Scientist: The starting design is an 85-residue minibinder against an inorganic diphosphatase from Bacilli.

Target: MKFKERIFSGVIDRPVGFEDSFGNVYPINYGYIPELMGGDGEEQDVYIVSHDQQQPLEVFTGKLVAIIRRRDDIEDKWVLAPLDEKVNKDLIAEQTYFMEQYFDSWIEMVEENNDSSKGGYK

Starting binder: QTPAEKRLERLKAEPSFQEMEKKAEKEFAKIRDLKTKDPEKWKVLRRSLRREVKVFFMAHAKKYPNPKEPNEALAIYMKEFGAKQ

Predicted complex (target, then binder):
């Protein structure tokens, strides 16, 4: 018996358009999943990725579609997408590049979106 | 001295890096009182600020030719940075 979809609710602390203290602007919604601990012992960070242009959010509920790994770092980033979307590796790479471009990262797709042959960061 | 330590020393000498450190110290000072008044909120805000510092560090370090050393230099810096708080 295989469970294919994992649905999570995230708190958005960096909505679309947020400018951080160092001048970085978030082009997508970003936040964390309360009560779920990541590899660093803090709550799990998440990106929201969608084919549709995103509006600023305070919360988001969607499916886990990918995990972004960083070489030599125990911190992973999760990717949530709307329940009714099929999201591929290329879209994830494009929308998360604003932050992931600075790290040695790769995208691991979750089960039904498992596409290990193409896409990723360049 | 390791290559990562040498890399960190050179980064710390750059004016743009020093300006980032000044800004980071200012931002952490803004939340310092929350450590005792509302520790749970402080943890969230500290984590967000540490994330911002990490991103800036890597953006700055990536300008140099050896992309693997920045991860080690980052780890050293974030450990030192956390100890100052």
């Amino acid at each position: 018996m295989k469970f294919k979809e994992r649905i999570f609710s995230g708190v958005i602390d960096r909505p679309v358009g947020f400018e951080d203290s160092f001048g970085n602007v978030y082009p997508i919604n970003y936040g964390y999943i309360p009560e779920l601990m990541g590899g660093d012992g803090e709550e799990q960070d998440v990106y929201i990725v969608s084919h549709d242009q995103q509006q600023p959010l305070e919360v988001f509920t969607g499916k886990l579609v990918a995990i972004i790994r960083r070489r030599d770092d125990i911190e992973d980033k999760w990717v949530l997408a709307p329940l009714d979307e099929k999201v591929n590796k290329d879209l994830i790479a494009e929308q998360t590049y604003f932050m992931e471009q600075y790290f040695d990262s790769w995208i691991e797709m979750v089960e039904e979106n498992n596409d290990s042959s193409k896409g990723g960061y360049k | 001295q390791t290559p990562a330590e040498k890399r960190l020393e050179r980064l710390k000498a750059e004016p743009s890096f020093q300006e980032m450190e000044k800004k980071a110290e200012k931002e952490f000072a803004k939340i310092r009182d929350l450590k005792t008044k509302d520790p749970e909120k402080w943890k969230v805000l500290r984590r967000s600020l540490r994330r911002e510092v990490k991103v800036f560090f890597m953006a700055h370090a990536k300008k140099y030719p050896n992309p693997k050393e920045p991860n080690e230099a980052l780890a050293i810096y974030m450990k030192e940075f956390g100890a100052k708080q």

How does it sit?

Colleague: Its third helix runs from the target's charged Arg14 and Asp45 to its aromatic Tyr102 and Phe103. Helix 2 meets the target's Ser21–Phe22 loop, and helix 4 touches target Asp72. All structures and binding changes here are computed, not measured. Each variant builds on the best design so far, the reference.

Scientist: Binder Ala24 grazes target Phe22. Would you expect A24I to loosen the hold?

Colleague: No, the predicted hold is about the same. Isoleucine rests against the ring without evident benefit.

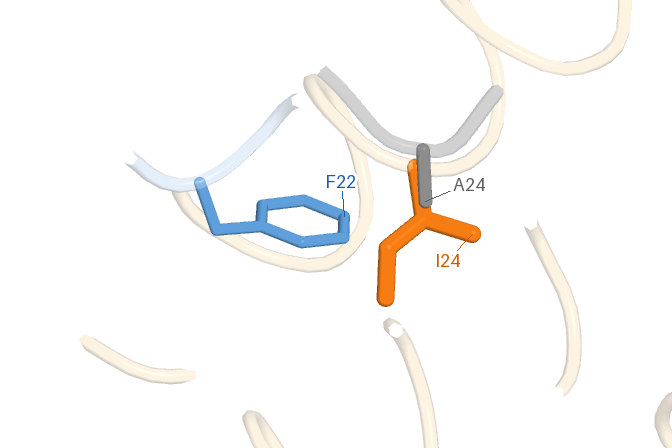
A24I beside target Phe22, with the old side chain gray, the new orange and target residues blue. Throughout, dashed lines are the polar contacts of just the one model drawn; only those that persist from model to model count as bonds in the text.

Scientist: Binder Ala13 has no lasting contact, while Met58 lies against target Tyr102 and Phe103. Is binding lower or higher after A13S+M58Q?

Colleague: Lower, in the prediction, with no reliable pose. Polar glutamine may suit those rings poorly, but either mutation could be responsible.

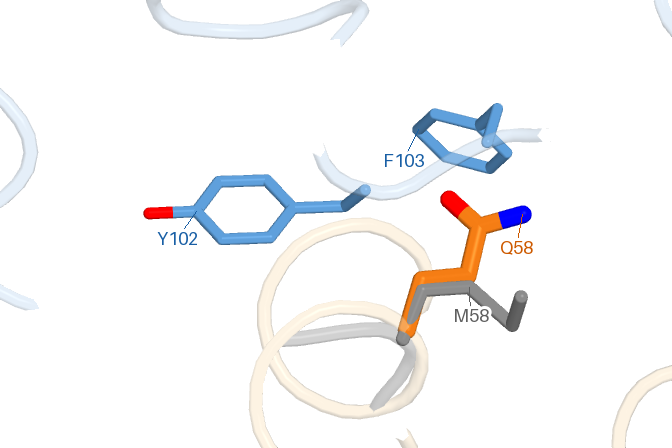
M58Q overlaid on the earlier pose, with target Tyr102 and Phe103.

Scientist: Binder Lys62 touches target Tyr102 and hydrogen-bonds to Gln101's backbone. True or false: K62S binds less tightly.

Colleague: False; predicted binding is roughly equal. Serine hardly reaches Tyr102, so those contacts seem dispensable here.

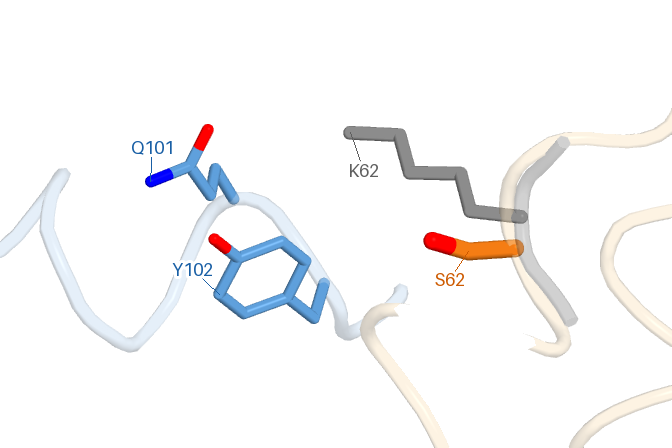
K62S with target Gln101 and Tyr102.

Scientist: Does binding go down with M58Q alone, replacing the methionine against target Tyr102 and Phe103?

Colleague: Yes, predicted binding falls, and the pose is uncertain. This mutation is enough, probably because the rings favor a nonpolar neighbor.

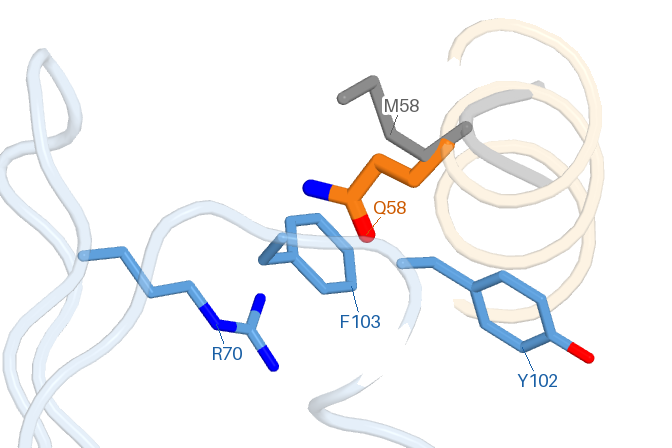
M58Q overlaid on the earlier pose, with target Arg70, Tyr102 and Phe103.

Scientist: Binder Val53 touches target Phe22. If I order V53I, should I expect better or worse binding?

Colleague: Neither; it is predicted to be similar. Isoleucine keeps that contact, though binder Lys54 loses its links to target Asp73 and Phe103.

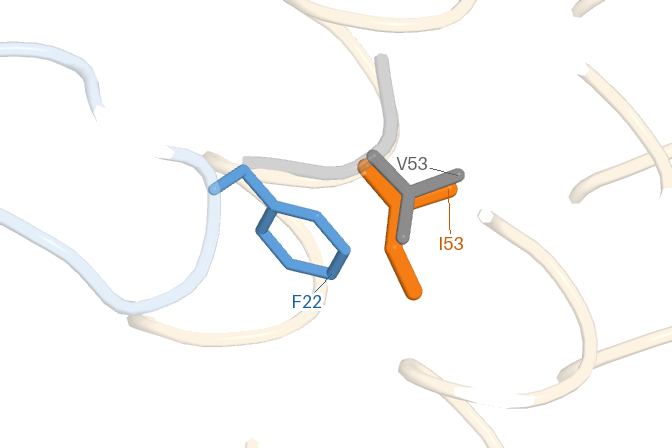
V53I with target Phe22.

Scientist: Binder Asn71 sits against target Asp72. Would N71L loosen the hold?

Colleague: No, the modelled hold is essentially unchanged. Leucine also meets Asp72, suggesting the amide is unnecessary.

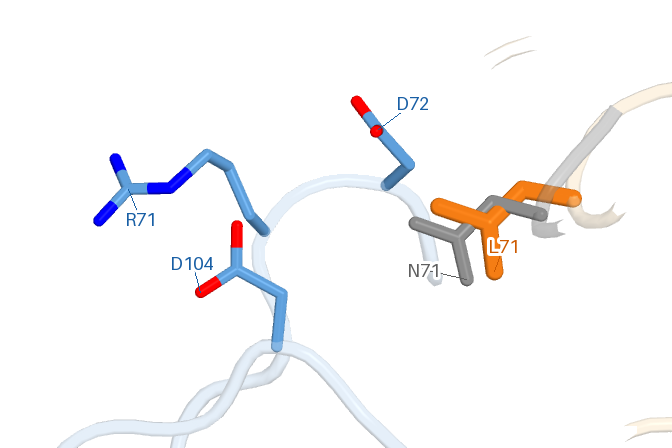
N71L with target Arg71, Asp72 and Asp104.

Scientist: Binder Glu27 leans on target Ser21. Is binding lower or higher after E27L?

Colleague: Neither, by prediction. Leucine only brushes Ser21, and contacts gained and lost elsewhere may balance.

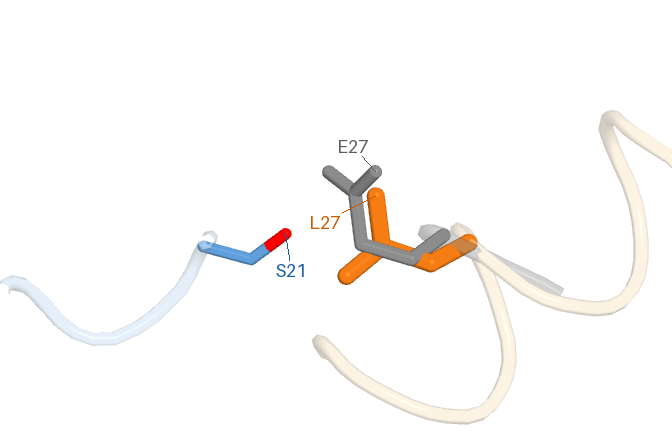
E27L with target Ser21.

Scientist: Binder Phe56 skims target Phe22. True or false: F56Y weakens binding.

Colleague: False; computed binding is comparable. Tyrosine settles against Phe22, but exchanging rings apparently adds little. The start remains the reference.

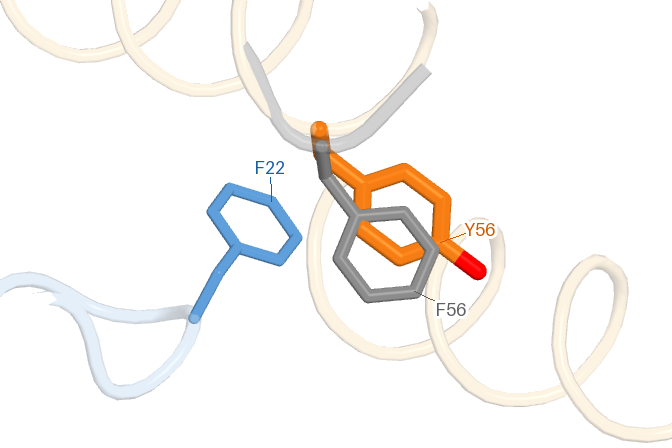
F56Y with target Phe22.

Scientist: Binder Pro70, in helix 4, makes no lasting target contact. Does binding go down with P70R?

Colleague: No, predicted binding rises, making this the reference. Arginine has no persistent contact either, so the effect may be indirect, perhaps through a backbone freed from proline. Binder Arg50 gains a salt bridge to target Glu42 and binder Lys54 presses against target Asp73, while binder Met20 leaves target Phe22.

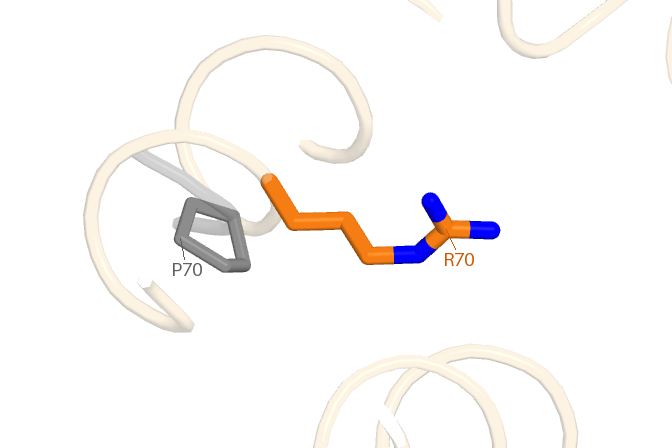
P70R, with the old binder overlaid on the new pose and no target residue close enough to draw.

Scientist: Binder Lys54 salt-bridges target Asp73 and touches Phe103. Would K54V be a better or worse binder to order?

Colleague: Worse; predicted binding drops. Valine keeps the Phe103 contact but loses the bridge, suggesting this acidic loop wants a long, positive side chain.

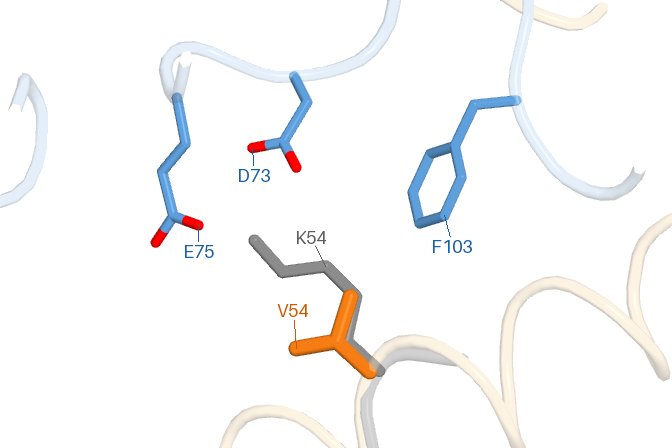
K54V with target Asp73, Glu75 and Phe103.

Scientist: Binder Glu27 now hydrogen-bonds to target Ser21 and touches Phe22. Would E27D loosen the hold?

Colleague: Yes, the predicted hold loosens. Aspartate keeps the hydrogen bond, but binder Glu52 loses its own bonds to Ser21. The shorter side chain may shift how that loop sits.

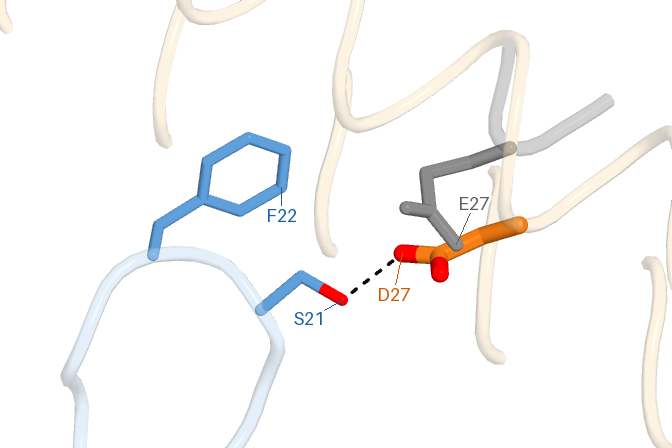
E27D with target Ser21 and Phe22.

Scientist: Binder Ala24 grazes target Phe22, while binder Glu52 salt-bridges target Arg14 and hydrogen-bonds to Ser21. Is binding lower or higher after A24M+E52Y?

Colleague: Far lower, as modelled, with no dependable pose. Replacing glutamate's charge with a bulky ring is a plausible cause, though methionine could contribute.

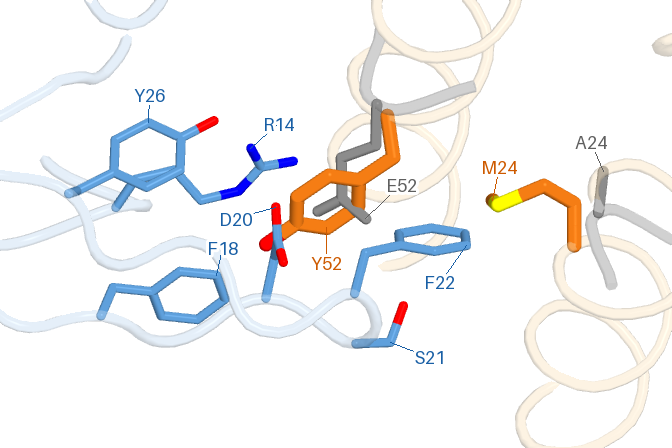
A24M+E52Y with target Arg14, Asp20, Ser21 and Phe22.

Scientist: Binder Lys23 lies along target Phe22. True or false: K23F binds less tightly.

Colleague: True, far less tightly in the prediction. Its placement is uncertain, but a rigid ring may not fit where flexible lysine does.

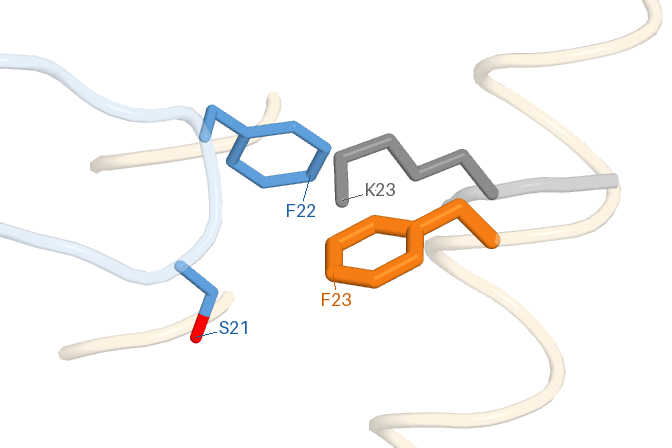
K23F with target Ser21 and Phe22.

Scientist: Binder Phe56 now rests on target Phe22. Does binding go down with F56Q?

Colleague: No, predicted binding rises greatly, and this becomes the reference. Glutamine still meets Phe22. Binder Met58 gains contact with target Tyr102, binder Lys62 bonds to target Phe103's backbone, and binder Pro67 reaches target Arg71. Since tyrosine made little difference, shedding the ring may let the helix seat better.

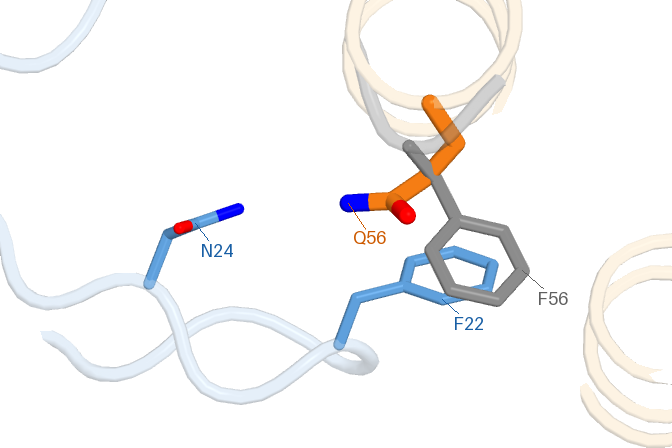
F56Q with target Phe22 and Asn24.

Scientist: Binder Lys23 touches target Phe22 and bonds to Ser21's backbone; binder Lys54 bridges target Asp73 and Glu75. Is K23Y+K54V a better or worse one to order?

Colleague: Far worse in predicted binding, without a trustworthy pose. That fits the earlier K23F and K54V results, though their shares here are unknown.

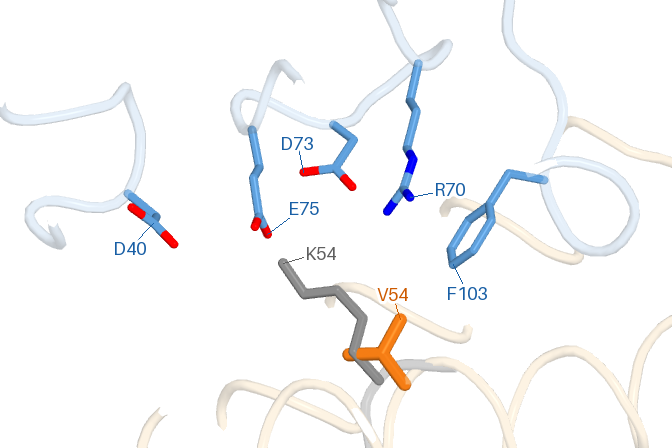
K54V with target Asp40, Asp73, Glu75 and Phe103.

Scientist: Binder loop residues Glu14 and Asn66 lack stable target contacts. Would E14L+N66D loosen the hold?

Colleague: Yes, the computed hold weakens. Neither new residue engages the target. Binder Lys62 loses its bond to target Phe103's backbone, but the contacts don't explain why.

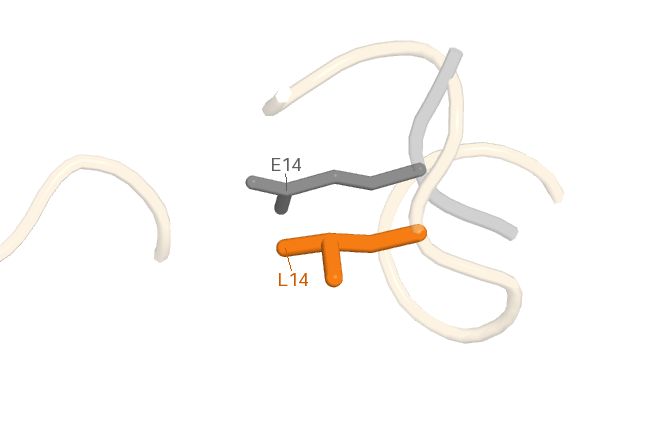
E14L, with no target residue close enough to draw.

Scientist: Binder Met58 touches target Asp72, Tyr102 and Phe103, and binder Leu74 touches target Asp73. Is binding lower or higher after M58S+L74V?

Colleague: Essentially the same, by prediction. Valine makes only glancing contact. Serine touches Phe103 and hydrogen-bonds to Tyr102's backbone, perhaps offsetting lost packing. So polarity alone cannot explain M58Q.

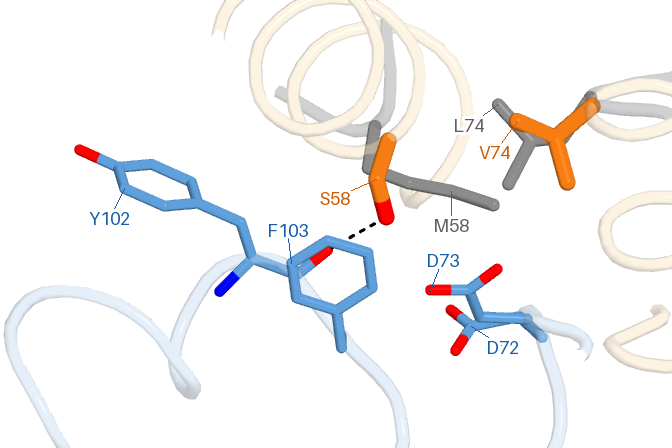
M58S+L74V with target Asp72, Asp73, Tyr102 and Phe103.

Scientist: Binder Lys23 bonds to the target backbone at Ser21, and binder Lys62 does so at Gln101 and Phe103. True or false: K23M+K62F binds less tightly.

Colleague: True; predicted binding is much weaker. Methionine meets target Phe22, and phenylalanine meets Tyr102 and Phe103, but neither side chain can donate those hydrogen bonds. Binder Glu52 also loses its bonds to Ser21. Packing seems a poor substitute, though neither mutation is isolated.

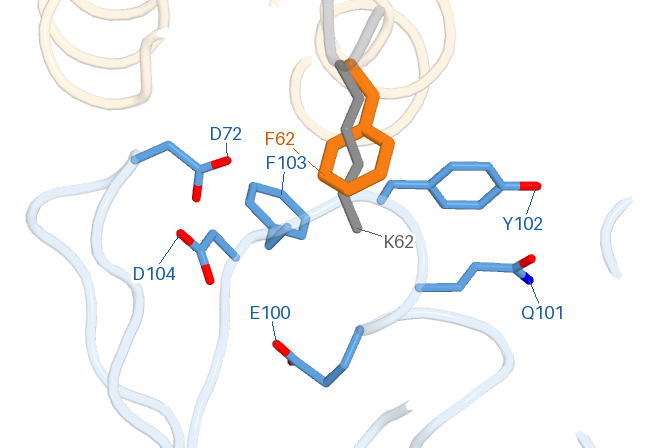
K62F with target Gln101, Tyr102 and Phe103.

Scientist: Binder Ala24 still grazes target Phe22; binder Asn71 bonds to target Arg71's backbone and touches Asp72 and Asp73. Does binding go down with A24L+N71G?

Colleague: No, predicted binding goes up, and both are kept. Leucine lies against Phe22, while glycine scarcely meets the aspartates. Binder Arg47 and Arg50 gain salt bridges to target Glu42, and binder Lys54 gains one to target Asp40. Adding bulk at one site and removing it at another may reseat the binder, but neither mutation earns sole credit.

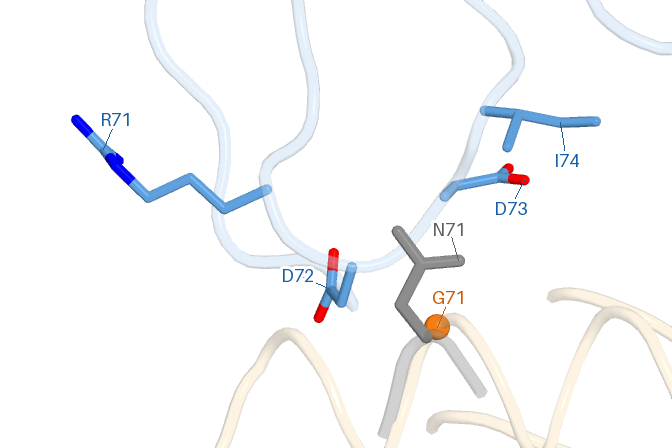
N71G with target Arg71, Asp72, Asp73 and Ile74.

Scientist: Which design ranks highest overall?

Colleague: P70R+F56Q+A24L+N71G, predicted to bind far better than the start. In its confidently modelled interface, binder Arg70 salt-bridges target Asp72.

Final binder: QTPAEKRLERLKAEPSFQEMEKKLEKEFAKIRDLKTKDPEKWKVLRRSLRREVKVQFMAHAKKYPNPKERGEALAIYMKEFGAKQ

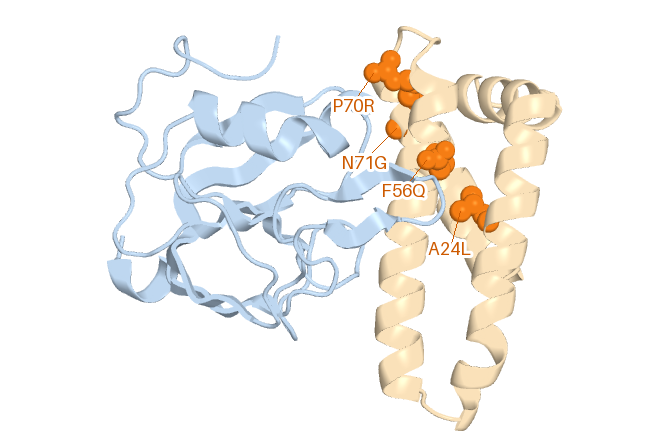
The final complex, with the target pale blue, the binder pale orange and side chains differing from the start as orange spheres.

Scientist: What does this target want from a binder?

Colleague: The predictions favor long, positive side chains facing its acidic residues, with binder Lys54 reaching target Asp40, Asp73 and Glu75. Binder Arg47, Arg50 and Arg51 also form salt bridges, though no variant tests them.

At the target's Ser21–Phe22 loop, they favor hydrogen bonds from binder Lys23 and Glu52, with glutamine over an aromatic ring at 56. Binder Val55, Met58, Ala59 and Lys62 cover the target's Tyr102–Phe103 patch, where serine is tolerated at 62, and at 58 alongside L74V. They also favor arginine over proline at binder position 70, and Leu24 paired with Gly71.

They disfavor aromatics at binder position 23, valine at 54, aspartate at 27 and glutamine at 58, along with the pairs A24M+E52Y, K23M+K62F and E14L+N66D. Extra packing against target Phe22 alone brings no clear predicted gain, so preserve the surrounding hydrogen bonds and salt bridges when adding bulk.